Interviewer: The target is an AsnC family transcriptional regulator: MTRHYLDSLDRKILKLIGENARIPFLEVARECEVSGAAIHQRIQKLTSLGVLKGSGFVIDPEKIGYETCAYVELYLKDPSTFDDVVEKLRQIPEVTECHFTTGGCDLFIKLYAKNNHHMLNIIHDQLQPLGLSRSETIVSLNVAIDRQLPIPSEEDATDDDDDESEDEMADKTEEGVGDDL

The starting minibinder is: RRFSREERIARLARHLASDYGSVRDRIAGPRPSPDGRVTLYLRFDDREFDSEFVIIYEFESEEEFDRQVRRFAEQ

Computed backbone of the complex, before any changes:
């Protein structure tokens, strides 16, 4: 699999639209000193590569009635059910993130609930039936930081793979993760 | 008076267990930390699903802990 390279124009576009997703493309073109058509083509490229996953307004869950945020470690009785459990978790609208982790738990999820009672109902009525041996819920008091990653500059990227790369990065697949559980 | 806090925790745990008839046993133990936070661990065994679940609450202060436990238990 070939890693896709982002050039300096791509990075500048991502920085501008990441800071303001409603910025007009003509304004992006002006800032980048290229044509509007060039911006449109670059956006299509970035979207087709999956670099741009979409856009939407960021909404504060608490202000729309979700007073409780919690993180749940899930331990499966039968690890072979992993895919089925993930699909069932996808059907729970209060679950907003689901991660496969290398730690002790099988799945790590983030959920929002209207209140503590609603959270307990989700845990008991929707999570416990998934075939868990155990779950552990940590209730978040406050989200102190919630933001997007900065776009790395081309100068940072140039430090490790500029023009010395062959036509394909035969990347070293790292094999040692999770090898002995 | 400190025991009344323990009584409120016991009421909270019993209230949670009474909502789910298959749920037994709790482990409660607020532990203050040097930075003034309070952590409460509630452990439940659920016989319906042959499973356990643990809920960890962290509160920024003793006052917040008392307020939240009272709110939760009296809904």
């Amino acid at each position: 699999m070939t890693r896709h390279y982002l050039d300096s124009l791509d990075r500048k576009i991502l920085k501008l639209i990441g800071e303001n997703a409603r910025i007009p493309f003509l304004e992006v073109a002006r800032e980048c000193e290229v044509s509007g058509a060039a911006i449109h083509q670059r956006i299509q490229k970035l979207t087709s590569l999956g670099v741009l996953k979409g856009s939407g307004f960021v909404i504060d869950p608490e202000k729309i009635g979700y007073e409780t945020c919690a993180y749940v470690e899930l331990y499966l009785k039968d690890p072979s059910t992993f895919d089925d459990v993930v699909e069932k978790l996808r059907q729970i609208p209060e679950v907003t993130e689901c991660h496969f982790t290398t730690g002790g738990c099988d799945l790590f999820i983030k959920l929002y609930a209207k209140n503590n009672h609603h959270m307990l109902n989700i845990i008991h009525d929707q999570l416990q039936p998934l075939g868990l041996s155990r779950s552990e819920t940590i209730v978040s008091l406050n989200v102190a930081i919630d933001r997007q990653l900065p776009i790395p500059s081309e100068e940072d990227a140039t430090d490790d793979d500029d023009d010395e790369s062959e036509d394909e990065m035969a990347d070293k697949t790292e094999e040692g993760v999770g090898d002995d559980l | 008076r400190r025991f009344s806090r323990e009584e409120r925790i016991a009421r909270l745990a019993r209230h949670l267990a009474s909502d789910y008839g298959s749920v037994r046993d709790r482990i409660a133990g607020p532990r203050p930390s040097p930075d003034g936070r309070v952590t409460l661990y509630l452990r439940f065994d659920d016989r319906e699903f042959d499973s356990e679940f643990v809920i960890i609450y962290e509160f920024e202060s003793e006052e917040e802990f008392d307020r939240q436990v009272r709110r939760f238990a009296e809904q």

Designer: All structures and binding effects here are computed, not measured.

Interviewer: Do the binder edits Y20F, F49K and V54I strengthen its hold on the target?

Designer: No, predicted binding weakens. Binder Y20 loses the hydroxyl that hydrogen-bonds to target N121 and the L120 backbone, and binder F49 loses its ring against target Q128 and P129. Either loss could matter, but the variant has no reliable pose.

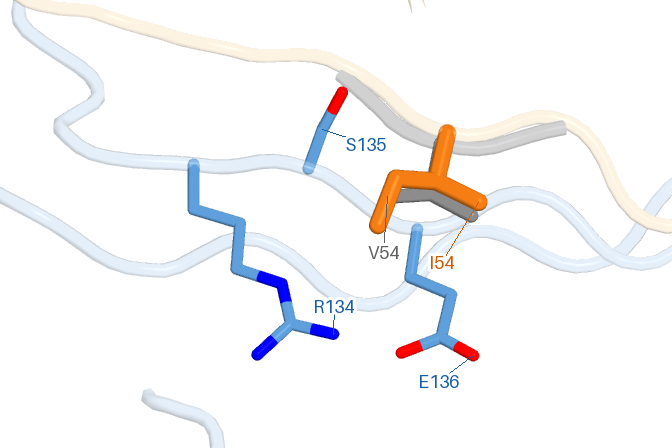
Binder V54I near target R134, S135 and E136, with the old side chain gray, the new one orange and target residues blue. Dashes in these pictures mark polar contacts in a single prediction; a bond that most other predictions lack is treated as absent in the text.

Interviewer: Is Y20Q with F53L and F59L a downgrade from the start?

Designer: Yes, a predicted downgrade, with uncertain placement. Binder F53 rests against target I123 and Q128, while binder F59 grazes target L141. Leucine may fill these spots less well, though the edits cannot be separated.

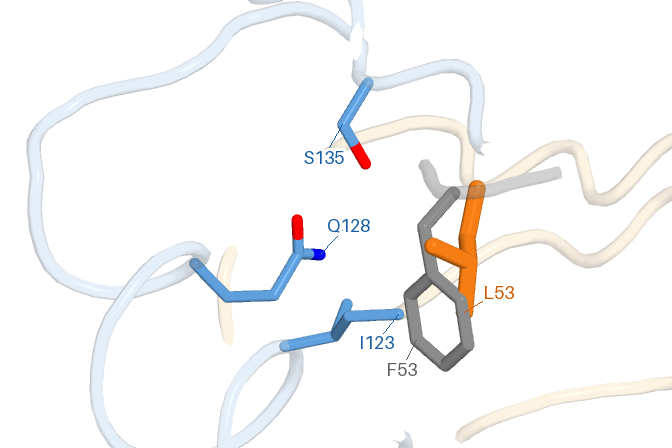
Binder F53L near target I123, Q128 and S135.

Interviewer: Rate V54L with Y57V: helps, hurts, or neutral?

Designer: Hurts badly in the prediction, leaving no dependable pose. Both sit on the binder strand that pairs with the target's. Valine cannot reproduce Y57's hydrogen bond to target N116 and probably covers target M119 and V139 less well.

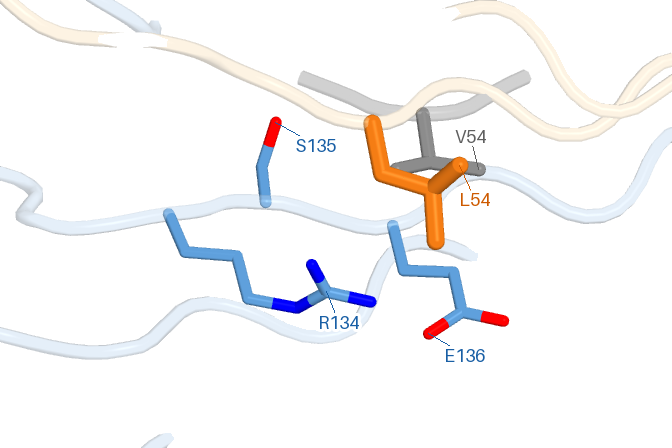
Binder V54L, overlaid on the earlier pose, near target R134, S135 and E136.

Interviewer: What would you anticipate from H15K with S51V?

Designer: A predicted improvement, making this the current lead. Binder strand position 51 trades hydrogen bonds to target Q128, L132 and S133 for packing against Q128, L132 and R134. Binder helix position 15 makes no lasting contact, so valine's nonpolar fit is the likelier cause.

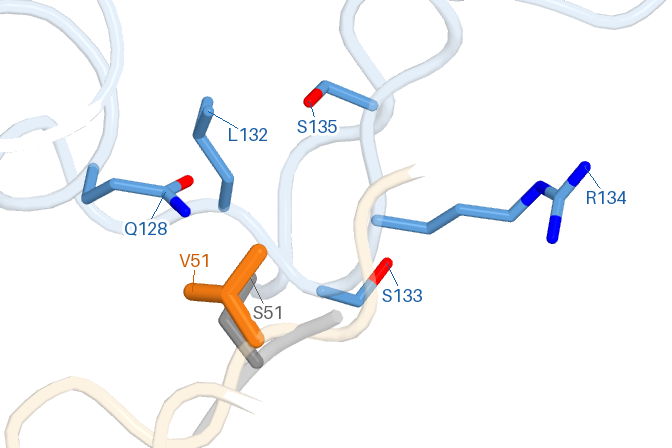
Binder S51V near target Q128, L132 and R134.

Interviewer: Do Y41F, R43K and D50S tighten the hold?

Designer: No, modelled binding gets much weaker, and the pose is unresolved. Binder strand residues Y41 and R43 have no stable target contact, and D50 only brushes target K77, L132 and S133, so the contacts don't explain it.

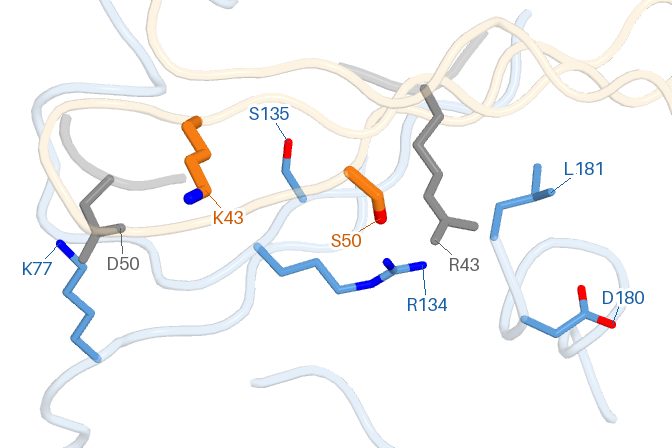
Binder D50S and R43K, overlaid on the earlier pose, near target K77, R134 and D180.

Interviewer: Should D19F with I55V and F72Y count as a downgrade?

Designer: Yes, a large computed one, without a trustworthy pose. Binder I55 nestles against target M119, I123 and T137, where the shorter valine may leave a gap. Binder D19 and F72, beside target H117 and N116 respectively, could also be involved.

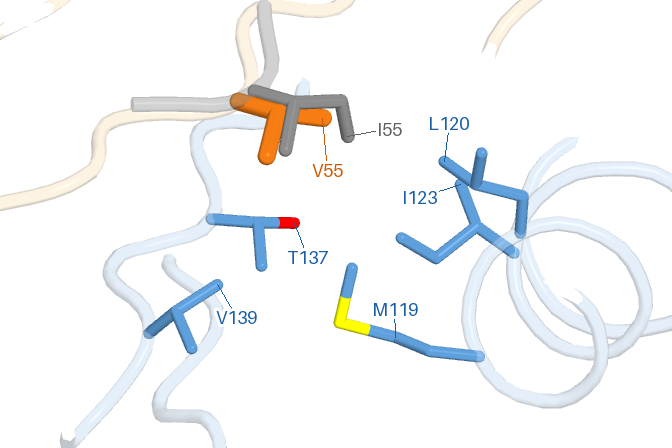
Binder I55V near target M119, I123 and T137.

Interviewer: Does V23T with R43I help, hurt, or neither?

Designer: It is predicted to hurt greatly. Of these binder strand residues, V23 only skims target H124 and R43 has no persistent target contact. With the new placement uncertain, the cause is unclear.

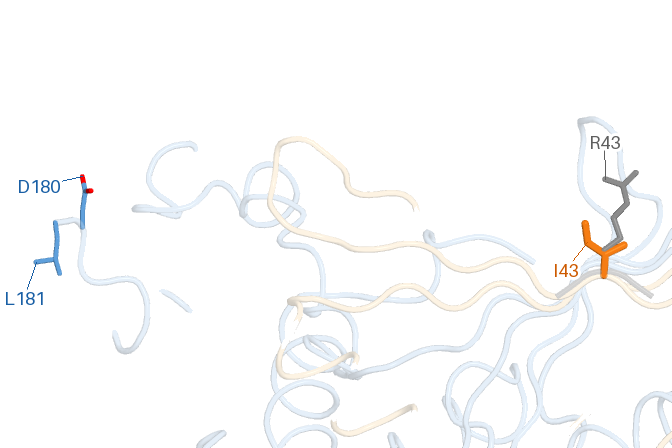
Binder R43I near target D180 and L181.

Interviewer: What would you expect from L12F, V54T and Q68Y?

Designer: A predicted improvement, and all three carry forward. Binder helix position 68, previously without stable contact, now hydrogen-bonds to target N116 and packs against L141, a plausible use of tyrosine's hydroxyl and ring. Binder F12 grazes target N116, and binder T54 keeps the backbone pairing with target S135 and T137. No single edit can take the credit.

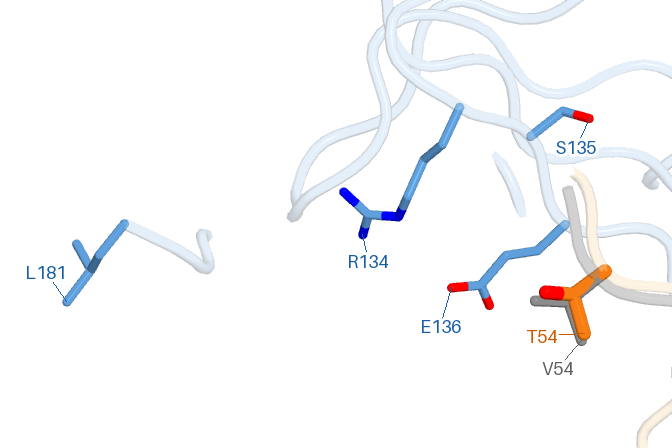
Binder V54T near target R134, S135 and E136.

Interviewer: Do Y20Q, S22L and V51Y strengthen binding?

Designer: No, it is predicted to weaken sharply, despite new contacts. Binder Y51 hydrogen-bonds to target I123 and S135, and binder L22 meets target L120 and H124. Binder Q20 gains target H117 but loses H124 and D125. Losing that ring or crowding position 51 may outweigh the gains.

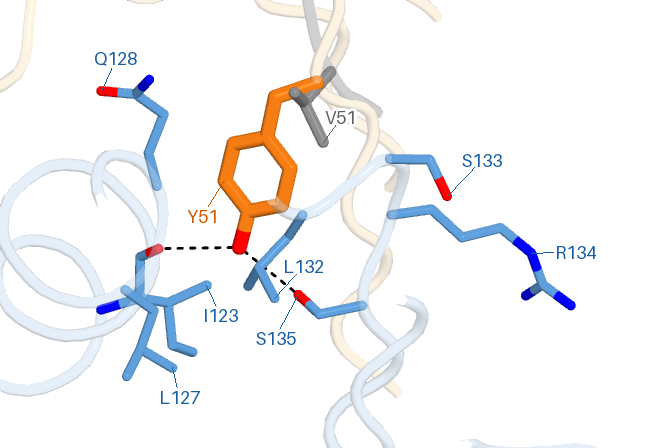
Binder V51Y near target I123, Q128, L132 and S135.

Interviewer: Is E48S with I55T and I56L a downgrade from the current lead?

Designer: Yes, a steep predicted downgrade, with no settled pose. Threonine puts a hydroxyl where binder I55 meets nonpolar target M119 and I123, a likely mismatch. Binder E48's hydrogen bond to target H124 and binder I56's packing against target I138 are also at risk.

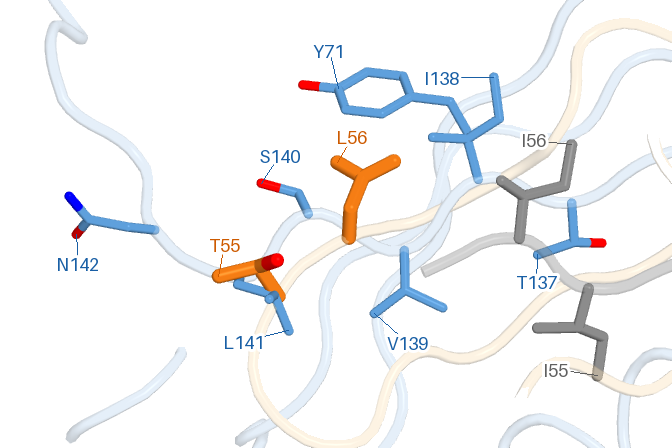
Binder I56L and I55T, overlaid on the earlier pose, near target T137, I138 and V139.

Interviewer: Rate D25V, F49Y and I56T together.

Designer: They help predicted binding and join the current lead. Binder Y49 keeps a ring against target Q128 and P129. Binder T56 keeps the backbone bonds to target T137 and V139 but loses packing against I138. Binder position 25 stays out of contact, so the gain has no obvious source.

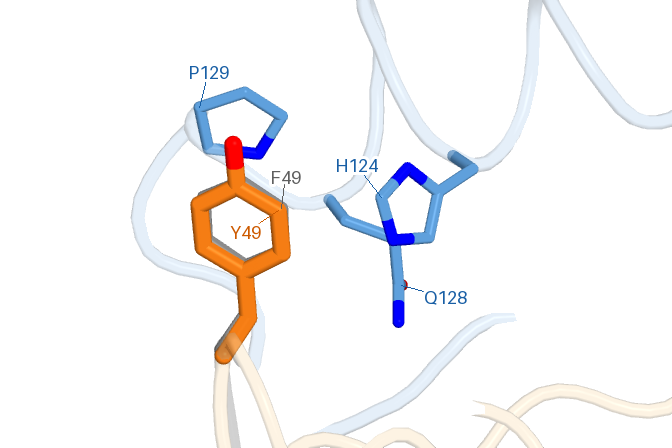
Binder F49Y near target H124, Q128 and P129.

Interviewer: What outcome would you anticipate for D19G alone?

Designer: A computed improvement, so it is kept. This binder loop position gives up hydrogen bonds to target H117 and N121, while binder L16 gains a backbone hydrogen bond to target H117 and packing against L120. Glycine's flexibility may let the neighbouring helix settle closer.

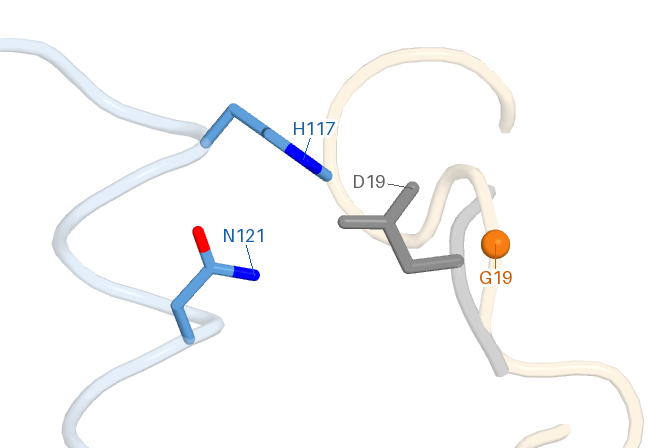
Binder D19G near target H117 and N121.

Interviewer: Does E63A strengthen the hold?

Designer: No, predicted binding stays roughly where it was, so the current lead stands. Neither side chain at this binder helix position engages the target.

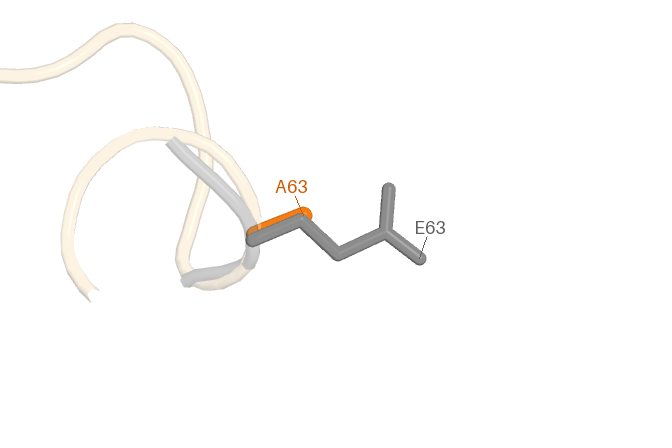
Binder E63A, with no target residue close enough to draw.

Interviewer: Is A17I with G29T a downgrade?

Designer: No, essentially a lateral move in the prediction, and neither is kept. Binder I17 presses against target L120, which alanine only grazes, but binder F44 loses its contact there, perhaps cancelling the gain. Binder loop position 29 stays uninvolved.

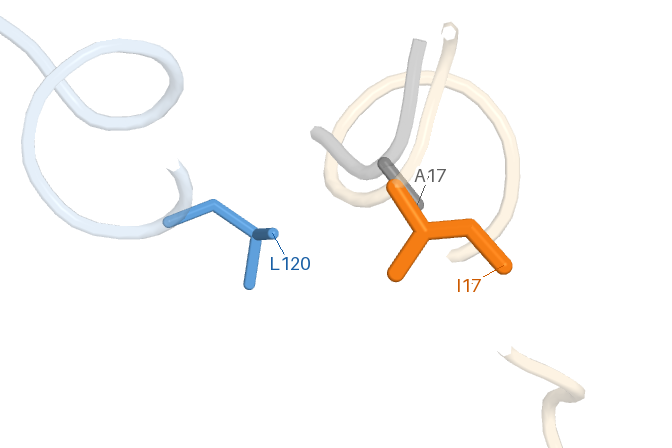
Binder A17I near target L120.

Interviewer: Rate G21P: helps, hurts, or neutral?

Designer: Hurts predicted binding, so it is dropped. Neither residue holds onto the target, but proline's rigid backbone may distort the loop carrying binder Y20.

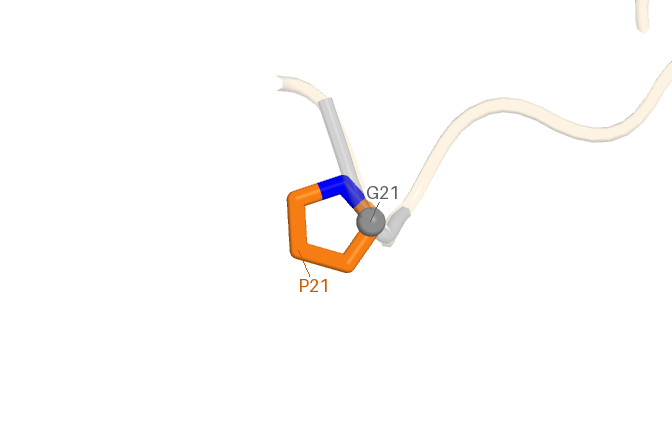
Binder G21P, with no target residue close enough to draw.

Interviewer: What would you expect from I9A with Y20V?

Designer: Essentially no predicted change, so the current lead stays. Binder V20 still packs against target L120 and H124 but loses the hydrogen bonds to N121 and D125. New bonds from binder S22 and E48 to target H124 may compensate. Binder position 9 remains off the interface.

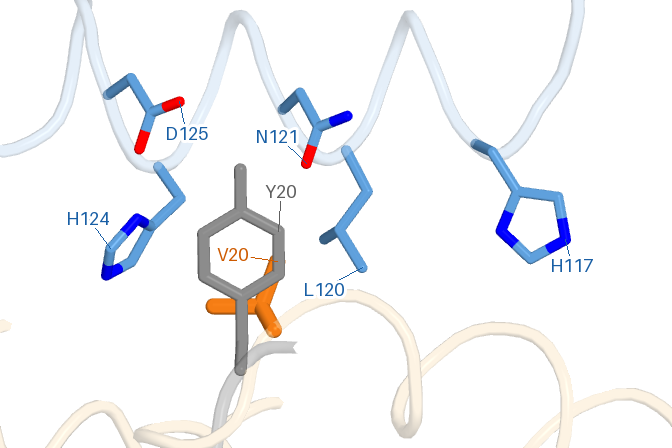
Binder Y20V near target L120, N121, H124 and D125.

Interviewer: Does S4T strengthen binding?

Designer: No, modelled binding is about the same, and the edit is left out. Neither residue in this binder loop makes lasting target contact.

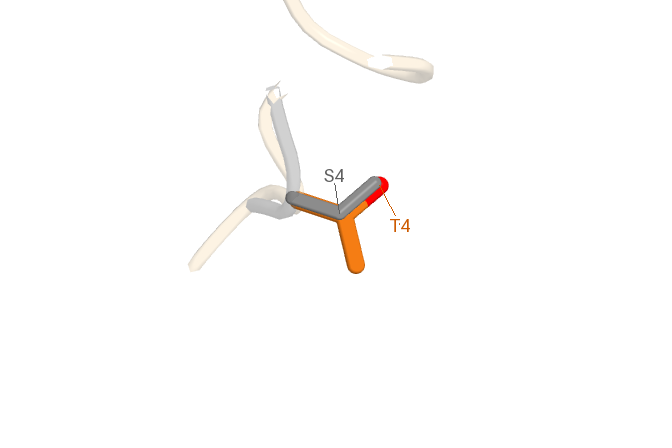
Binder S4T, with no target residue close enough to draw.

Interviewer: Which design comes out best?

Designer: The one from the D19G step, predicted to be far better than the start. It carries L12F, H15K, D19G, D25V, F49Y, S51V, V54T, I56T and Q68Y: RRFSREERIARFARKLASGYGSVRVRIAGPRPSPDGRVTLYLRFDDREYDVEFTITYEFESEEEFDRYVRRFAEQ

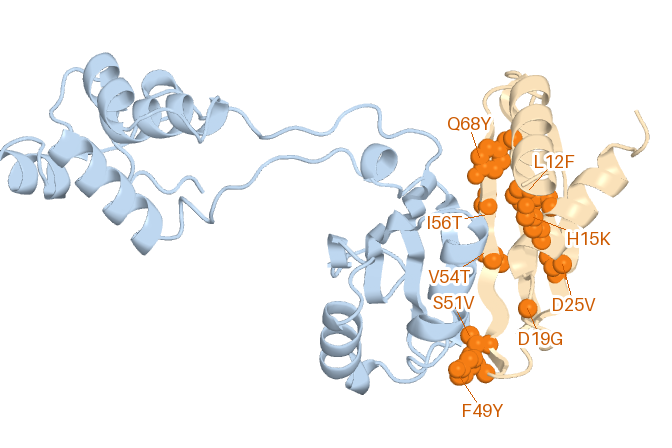
The final complex, with the target pale blue, the binder pale orange and side chains that differ from the start as orange spheres.

Interviewer: What does this target want from a binder?

Designer: The predictions favor a strand whose positions 54 and 56 pair with the backbone of target S135, T137 and V139, and threonine serves at both. Alternating with them, nonpolar binder V51, F53 and I55 cover target L132, I123, L120 and M119.

Around that core, they favor tyrosines: binder Y57 and Y68 hydrogen-bond to target N116, and binder Y49 lies against target Q128 and P129. Binder position 20 suits a side chain that packs against target L120 and H124, with glycine on either side.

They disfavor proline at binder position 21. With less certainty, because those edits come in groups, they also disfavor smaller side chains at 53, 55 and 57, bulkier ones at 51 and 54, glutamine at 20, and replacing R43.